Engineer: What is the target?

Analyst: It is a Solirubrobacter protein containing a lysozyme inhibitor LprI N-terminal domain. The site spans several helices and adjoining loops, including the tail of the chain shown.

Engineer: Here is the target sequence: MRWCALVLGLIVVGCGGPDREAFVREANTACRDRAAGQEALGALPTDELLDASTKLYEQELARLKALEPPEKDRAAHARWVRANAEVVEAWRRYAADADSRAARERVLVRFDRAAELAGELGLSQCDG

And here is the starting nanobody: QVQLVESGGGLVQAGGSLRLSCAASGRTRSIYINGWFRQAPGKEREFVAAIRKSDGSTYYADSVKGRFTISRDNAKNTVYLQMNSLKPEDTAVYYCAASFLYLYGYSSEEEYDYWGQGTQVTVSS

Analyst: Numbering runs sequentially along each chain, without an antibody scheme. The binder starts out engaging the site mainly through its CDR1 and CDR3 loops. Every structure and binding effect here is a computational judgment, not a measurement.

Engineer: The first candidate puts lysine in place of Arg29 in CDR1 and aspartate in place of Tyr104 in CDR3. What happens?

Analyst: The modelled interface improves greatly, making this the current lead. Lys29 keeps the arginine's hydrogen bond to the backbone of target Ser124 but loses its salt bridge to Asp127. Asp104 gives up the tyrosine's contacts with target Ala98 and Arg104, while binder Glu111 gains a salt bridge to that arginine. The new bridge may help, but neither swap can be credited alone.

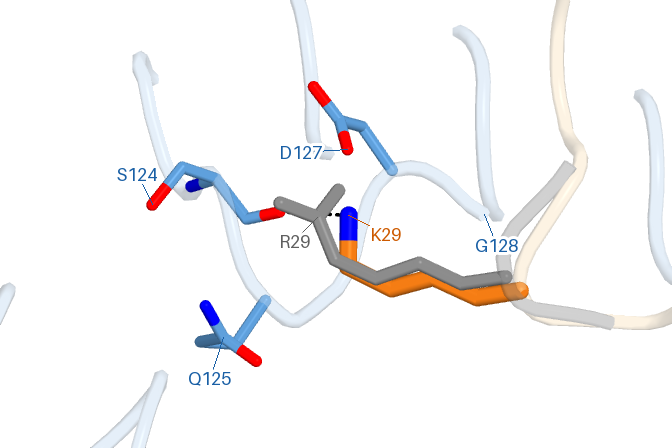
Lysine in place of Arg29 near target Ser124, Asp127 and Gly128, with the old side chain gray, the new one orange and target residues blue. These views use one predicted model apiece and draw its polar contacts as dashes; only those that persist from model to model count as bonds in the text.

Engineer: What about histidine in place of Ser54, in CDR2?

Analyst: Predicted binding is essentially unchanged, so the current lead stays. Serine only grazes target Glu39, whereas histidine rests against it and hydrogen-bonds to its backbone. Binder Arg27 loses contact with target Asp112, perhaps offsetting that gain.

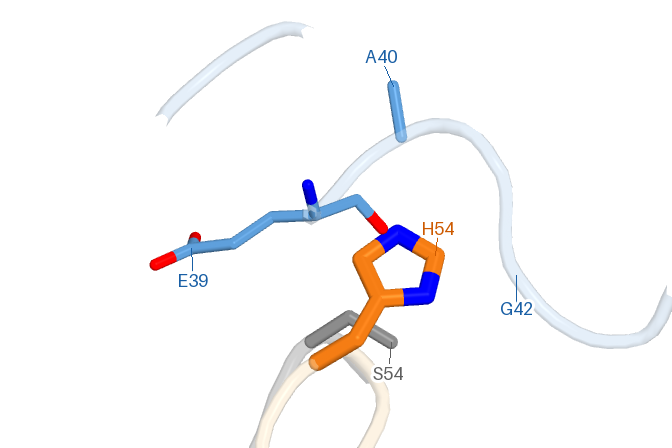
Histidine in place of Ser54, beside target Glu39, Ala40 and Gly42.

Engineer: And asparagine in place of Gly26, with phenylalanine in place of Leu101?

Analyst: The modelled interface holds level, and neither swap is kept. Position 26 skims target Gly128 either way. In CDR3, Phe101 retains target Trp91, Tyr94 and Arg104 but trades Leu49 and Leu50 for Val107 and Leu108 as the binder shifts. This largely hydrophobic patch seems to accept either nonpolar side chain.

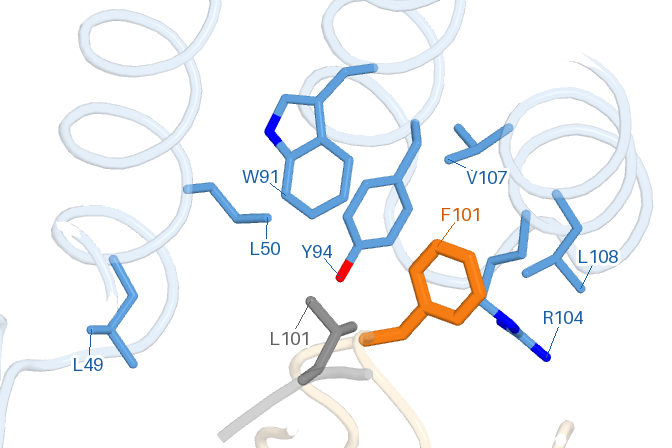
Phenylalanine in place of Leu101, among target Leu49, Leu50, Trp91, Tyr94, Val107 and Leu108.

Engineer: Suppose we have glutamate in place of Ser54, tyrosine in place of Ser99, lysine in place of Tyr102 and glutamate in place of Asp104.

Analyst: That is a far poorer predicted binder, with no reliable placement on the target. In the current lead, Ser99 hydrogen-bonds to target Arg104 and Tyr102 lies against Gly42. A bulky ring at 99 could disturb that bond, and Glu54 might repel target Glu39, but the cause is unresolved.

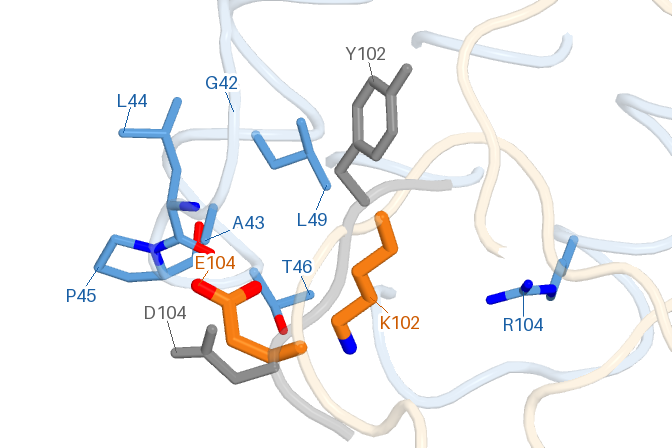
Lysine in place of Tyr102 and glutamate in place of Asp104, overlaid on the earlier pose near target Gly42, Ala43 and Leu44.

Engineer: How does lysine in place of Ser54 fare with tyrosine in place of Asp113?

Analyst: The modelled interface deteriorates sharply, and the binder's position becomes uncertain. Asp113, in CDR3, forms a salt bridge with target Arg104 and touches Leu108. Tyrosine has no charge to sustain that bridge, a plausible cause, though Lys54 may contribute.

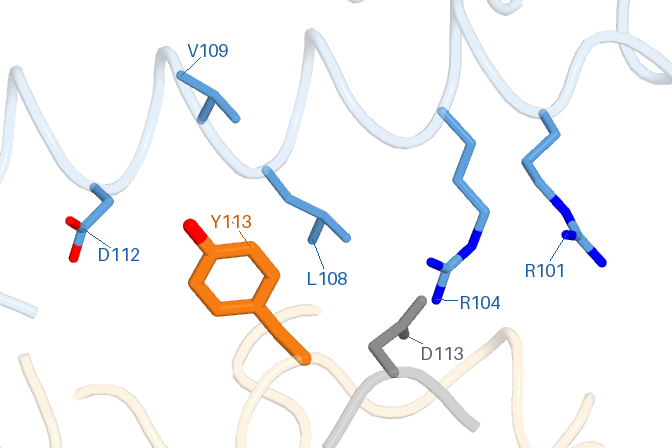
Tyrosine in place of Asp113, near target Arg104, Leu108 and Asp112.

Engineer: Take arginine in place of Lys29, aspartate in place of Ser30, aspartate in place of Ser54 and histidine in place of Tyr114.

Analyst: This candidate is predicted to bind much more weakly. Arg29 leaves target Ser124 and Gly128 for Gln125, while Asp30 swaps a light touch on Phe111 for a salt bridge with Arg34. Positions 54 and 114 remain marginal. CDR1's altered grip may be responsible, and the new bridge does not rescue the combination.

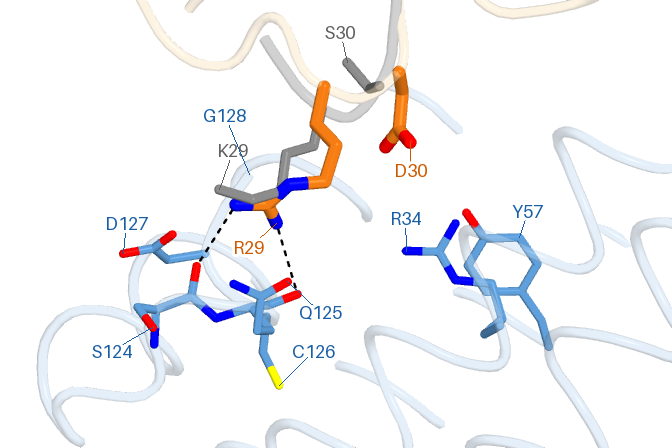
Arginine in place of Lys29 and aspartate in place of Ser30, near target Arg34, Ser124, Gln125 and Gly128.

Engineer: What comes of tyrosine in place of Phe100 and tryptophan in place of Tyr114, both in CDR3?

Analyst: There is no appreciable change in predicted binding, so the current lead stands. Tyr100 preserves the packing on target Trp91, Arg104, Val107 and Leu108 and adds a hydrogen bond to the Arg104 backbone. Trp114 sits more fully against Leu108. Losses elsewhere, including binder Leu101's contact with target Tyr94, may cancel these gains.

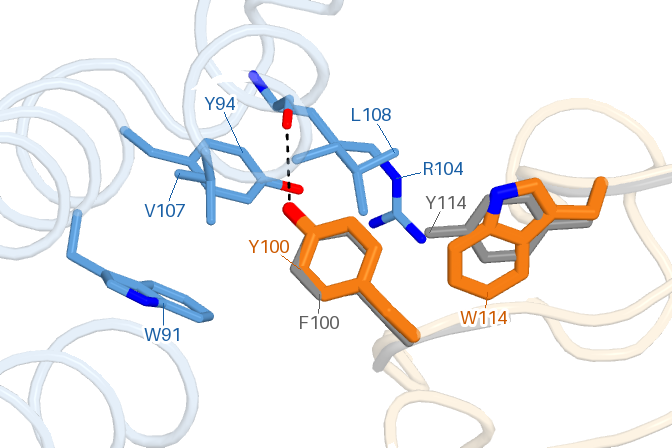
Tyrosine in place of Phe100 and tryptophan in place of Tyr114, with target Trp91, Arg104, Val107 and Leu108.

Engineer: And histidine in place of Lys53, in CDR2?

Analyst: The modelled interface deteriorates. Both side chains only brush target Glu39, so the contacts explain little. Lysine's positive charge may suit that acidic neighbor better than a mostly neutral histidine does.

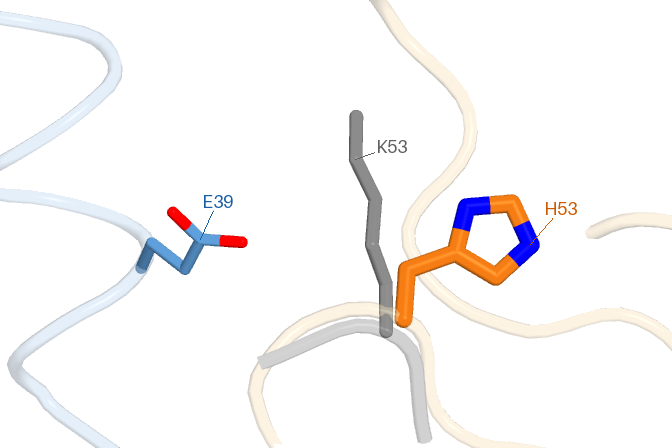
Histidine in place of Lys53, beside target Glu39.

Engineer: Consider histidine in place of Arg52, serine in place of Tyr102, aspartate in place of Glu111 and lysine in place of Asp113.

Analyst: Predicted binding is far weaker, and no dependable pose emerges. In the current lead, Arg52 and Tyr102 lie by target Ala43 and Gly42, while Glu111 and Asp113 both pair with target Arg104. Shortening one acid and reversing the other's charge probably undermines that pairing, although no swap is isolated.

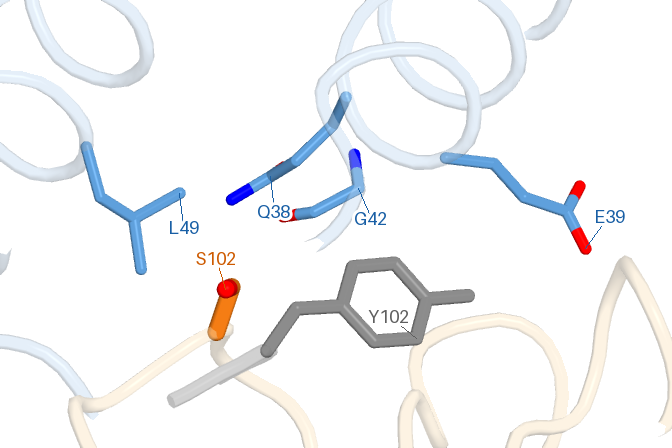
Serine in place of Tyr102, overlaid on the earlier pose near target Gln38, Glu39, Gly42 and Leu49.

Engineer: What about tryptophan in place of Leu103, with glutamine in place of Tyr114?

Analyst: The result is a much poorer predicted binder. Leu103, in CDR3, touches target Thr46 and Leu49, but tryptophan keeps only Leu49. Gln114 has no lasting contact, and binder Phe100 loses target Trp91. The large ring may unsettle the loop, though the glutamine could also matter.

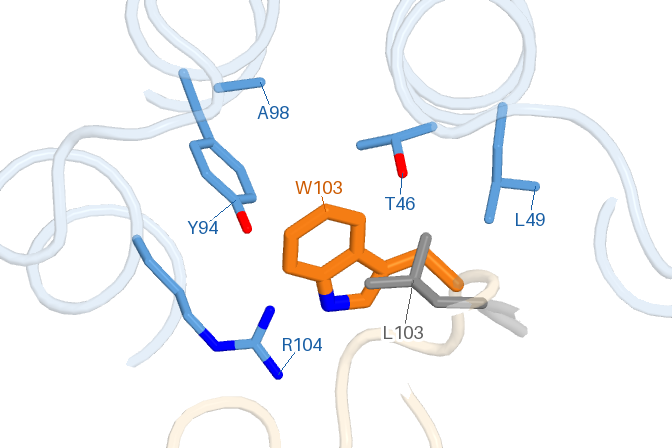
Tryptophan in place of Leu103, near target Thr46, Leu49 and Tyr94.

Engineer: And serine in place of Leu103, by itself?

Analyst: It is predicted to bind more tightly and becomes the current lead. Serine makes only glancing contact with target Ala43, Leu44, Thr46 and Leu49, but neighboring binder Asp104 gains a backbone-to-backbone hydrogen bond with Leu44. A small side chain plausibly lets the two main chains approach. In CDR1, Lys29 gains a salt bridge to target Asp127 while Arg27 loses one to Asp112.

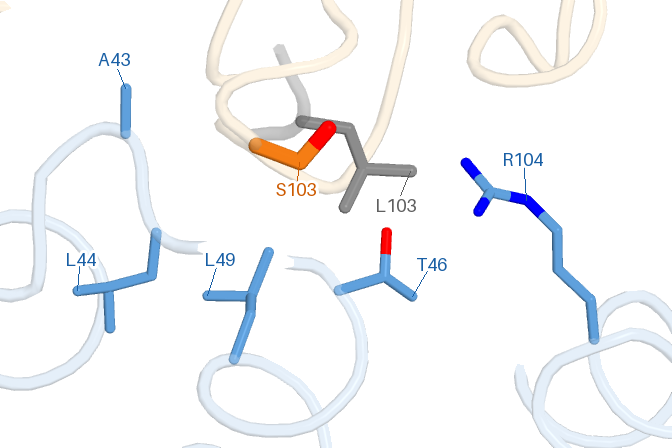
Serine in place of Leu103, beside target Ala43, Leu44, Thr46 and Leu49.

Engineer: Now take threonine in place of Ser30, leucine in place of Tyr32, leucine in place of Ser103 and isoleucine in place of Asp104.

Analyst: The modelled interface deteriorates badly. Thr30 still meets target Phe111, while Leu32 keeps Glu39 but loses Gln38. Leu103 packs against Thr46, Leu49 and Leu50, yet Ile104 loses the backbone bond to Leu44. That bond may be worth more than the added packing, though the swaps cannot be separated.

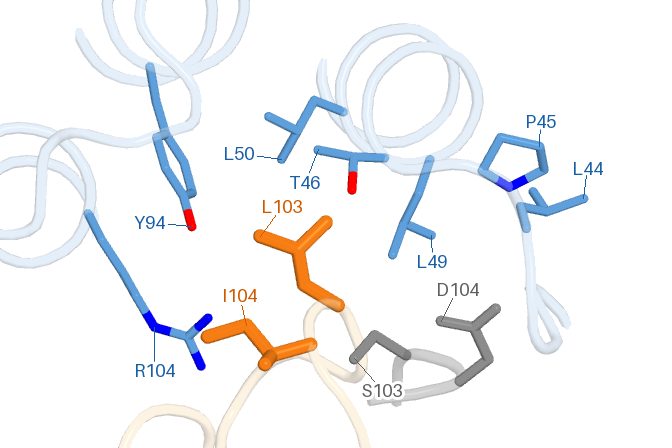
Leucine in place of Ser103 and isoleucine in place of Asp104, near target Leu44, Thr46, Leu49 and Leu50.

Engineer: How about asparagine in place of Ser54, histidine in place of Phe100, lysine in place of Glu111 and glycine in place of Asp113?

Analyst: This is a far poorer predicted binder, without a trustworthy pose. Both acidic partners of target Arg104 disappear, one replaced by a like charge. Histidine is also more polar than the phenylalanine lying against target Trp91, Val107 and Leu108. Either could hurt, as could the swap beside target Glu39.

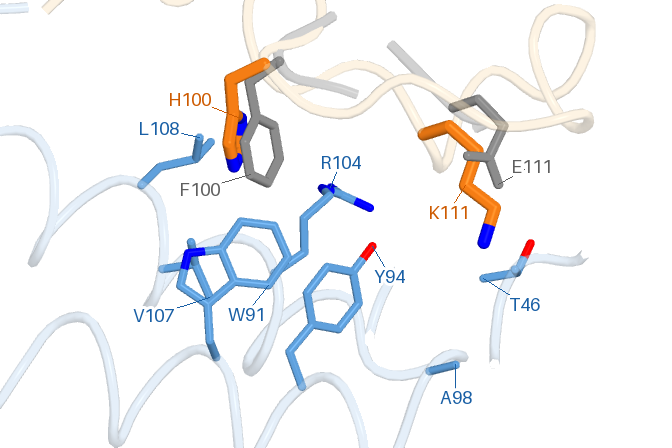
Histidine in place of Phe100 and lysine in place of Glu111, overlaid on the earlier pose near target Trp91, Arg104, Val107 and Leu108.

Engineer: What follows from threonine in place of Ser30, methionine in place of Ile33, asparagine in place of Tyr102 and aspartate in place of Gly105?

Analyst: The modelled interface improves, and all these swaps carry forward into the current lead. Thr30 stays on target Phe111, Asn102 keeps Gly42 but loses Ala43, and positions 33 and 105 have no stable target contact before or after. Binder Arg52 and Lys53 settle against target Ala43 and Glu39. Arg27 regains its bridge to Asp112, while Lys29 loses its bonds to Ser124 and Asp127. The benefit may be indirect, through loop shape, and no single swap can claim it.

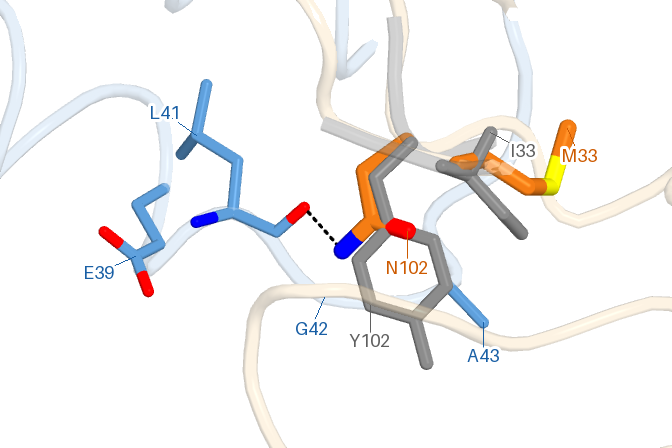
Asparagine in place of Tyr102 and methionine in place of Ile33, with target Glu39, Leu41, Gly42 and Ala43.

Engineer: And tyrosine in place of Asp104?

Analyst: Predicted binding stays about level, so aspartate remains. Tyrosine only skims target Ala43 and Leu44, and the backbone bond to Leu44 disappears. That bond therefore seems dispensable in this candidate, and the contacts don't show what compensates.

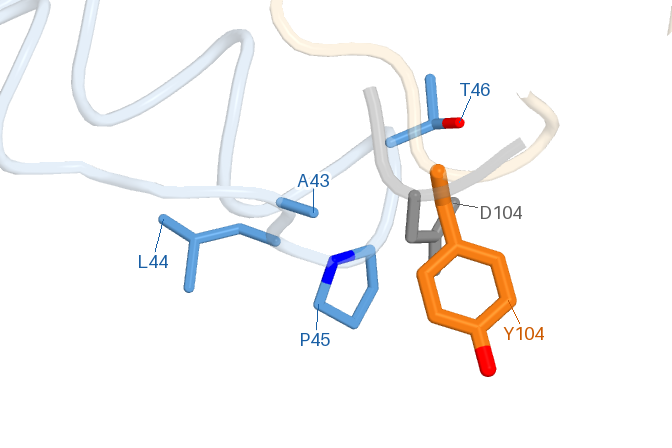
Tyrosine in place of Asp104, near target Ala43, Leu44, Pro45 and Thr46.

Engineer: What does glutamate in place of Lys29 do?

Analyst: The candidate is predicted to bind far more weakly. Lysine lies against target Gly128, joined by a backbone hydrogen bond. Glutamate instead pairs with Arg34 and touches Ala35, Gln38 and Glu39. The binder shifts, and its Arg27 loses target Asp112 and approaches the like-charged Arg34. The acidic tail may repel glutamate, helping to displace CDR1.

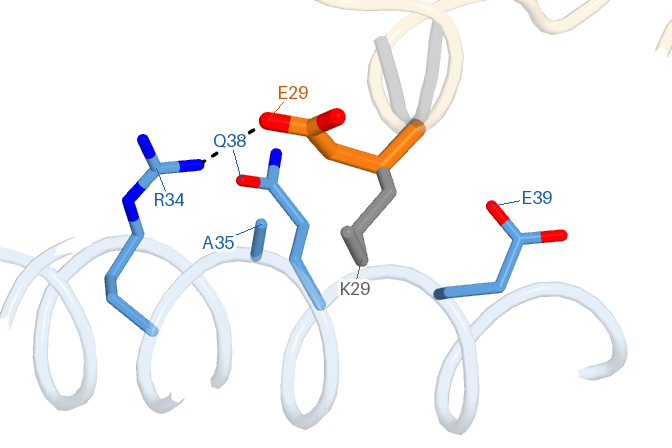
Glutamate in place of Lys29, with the old binder overlaid on the new pose near target Arg34, Ala35, Gln38 and Glu39.

Engineer: Which design comes out best overall?

Analyst: The current lead, a far better predicted binder than the start, with a confidently modelled interface. It carries Lys29, Thr30, Met33, Asn102, Ser103, Asp104 and Asp105.

Its sequence is: QVQLVESGGGLVQAGGSLRLSCAASGRTKTIYMNGWFRQAPGKEREFVAAIRKSDGSTYYADSVKGRFTISRDNAKNTVYLQMNSLKPEDTAVYYCAASFLNSDDYSSEEEYDYWGQGTQVTVSS

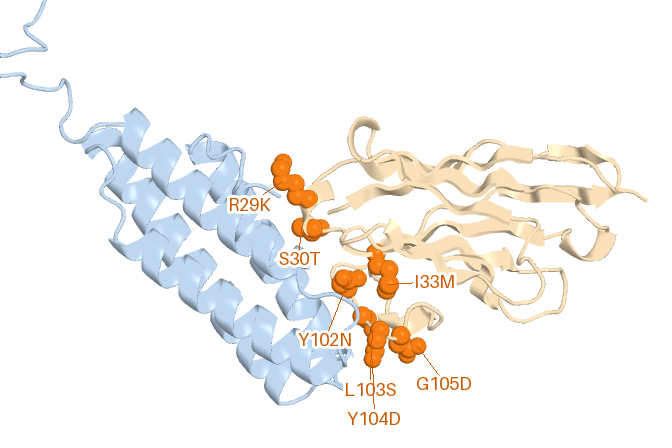
The whole final complex, with the target pale blue, the binder pale orange and side chains that differ from the start as orange spheres.

Engineer: So what does this target want from a binder?

Analyst: The predictions favor acidic binder residues at 111 and 113 around target Arg104, with Ser99 hydrogen-bonding alongside. They favor phenylalanine or tyrosine at 100 and leucine or phenylalanine at 101, covering the hydrophobic patch around target Trp91. Small serine at 103 does better than leucine, while 104 accepts aspartate or tyrosine. Positive residues are retained at 27, facing target Asp112, and preferred at 29, by the acidic tail, and 53, near Glu39.

They argue against glutamate at 29 and histidine at 53. Removing the acid at 113 or putting tryptophan at 103 also looks risky, though that evidence comes only from combined swaps. Extra contacts alone are a poor guide, since new salt bridges to target Arg34 accompany much weaker predicted binding.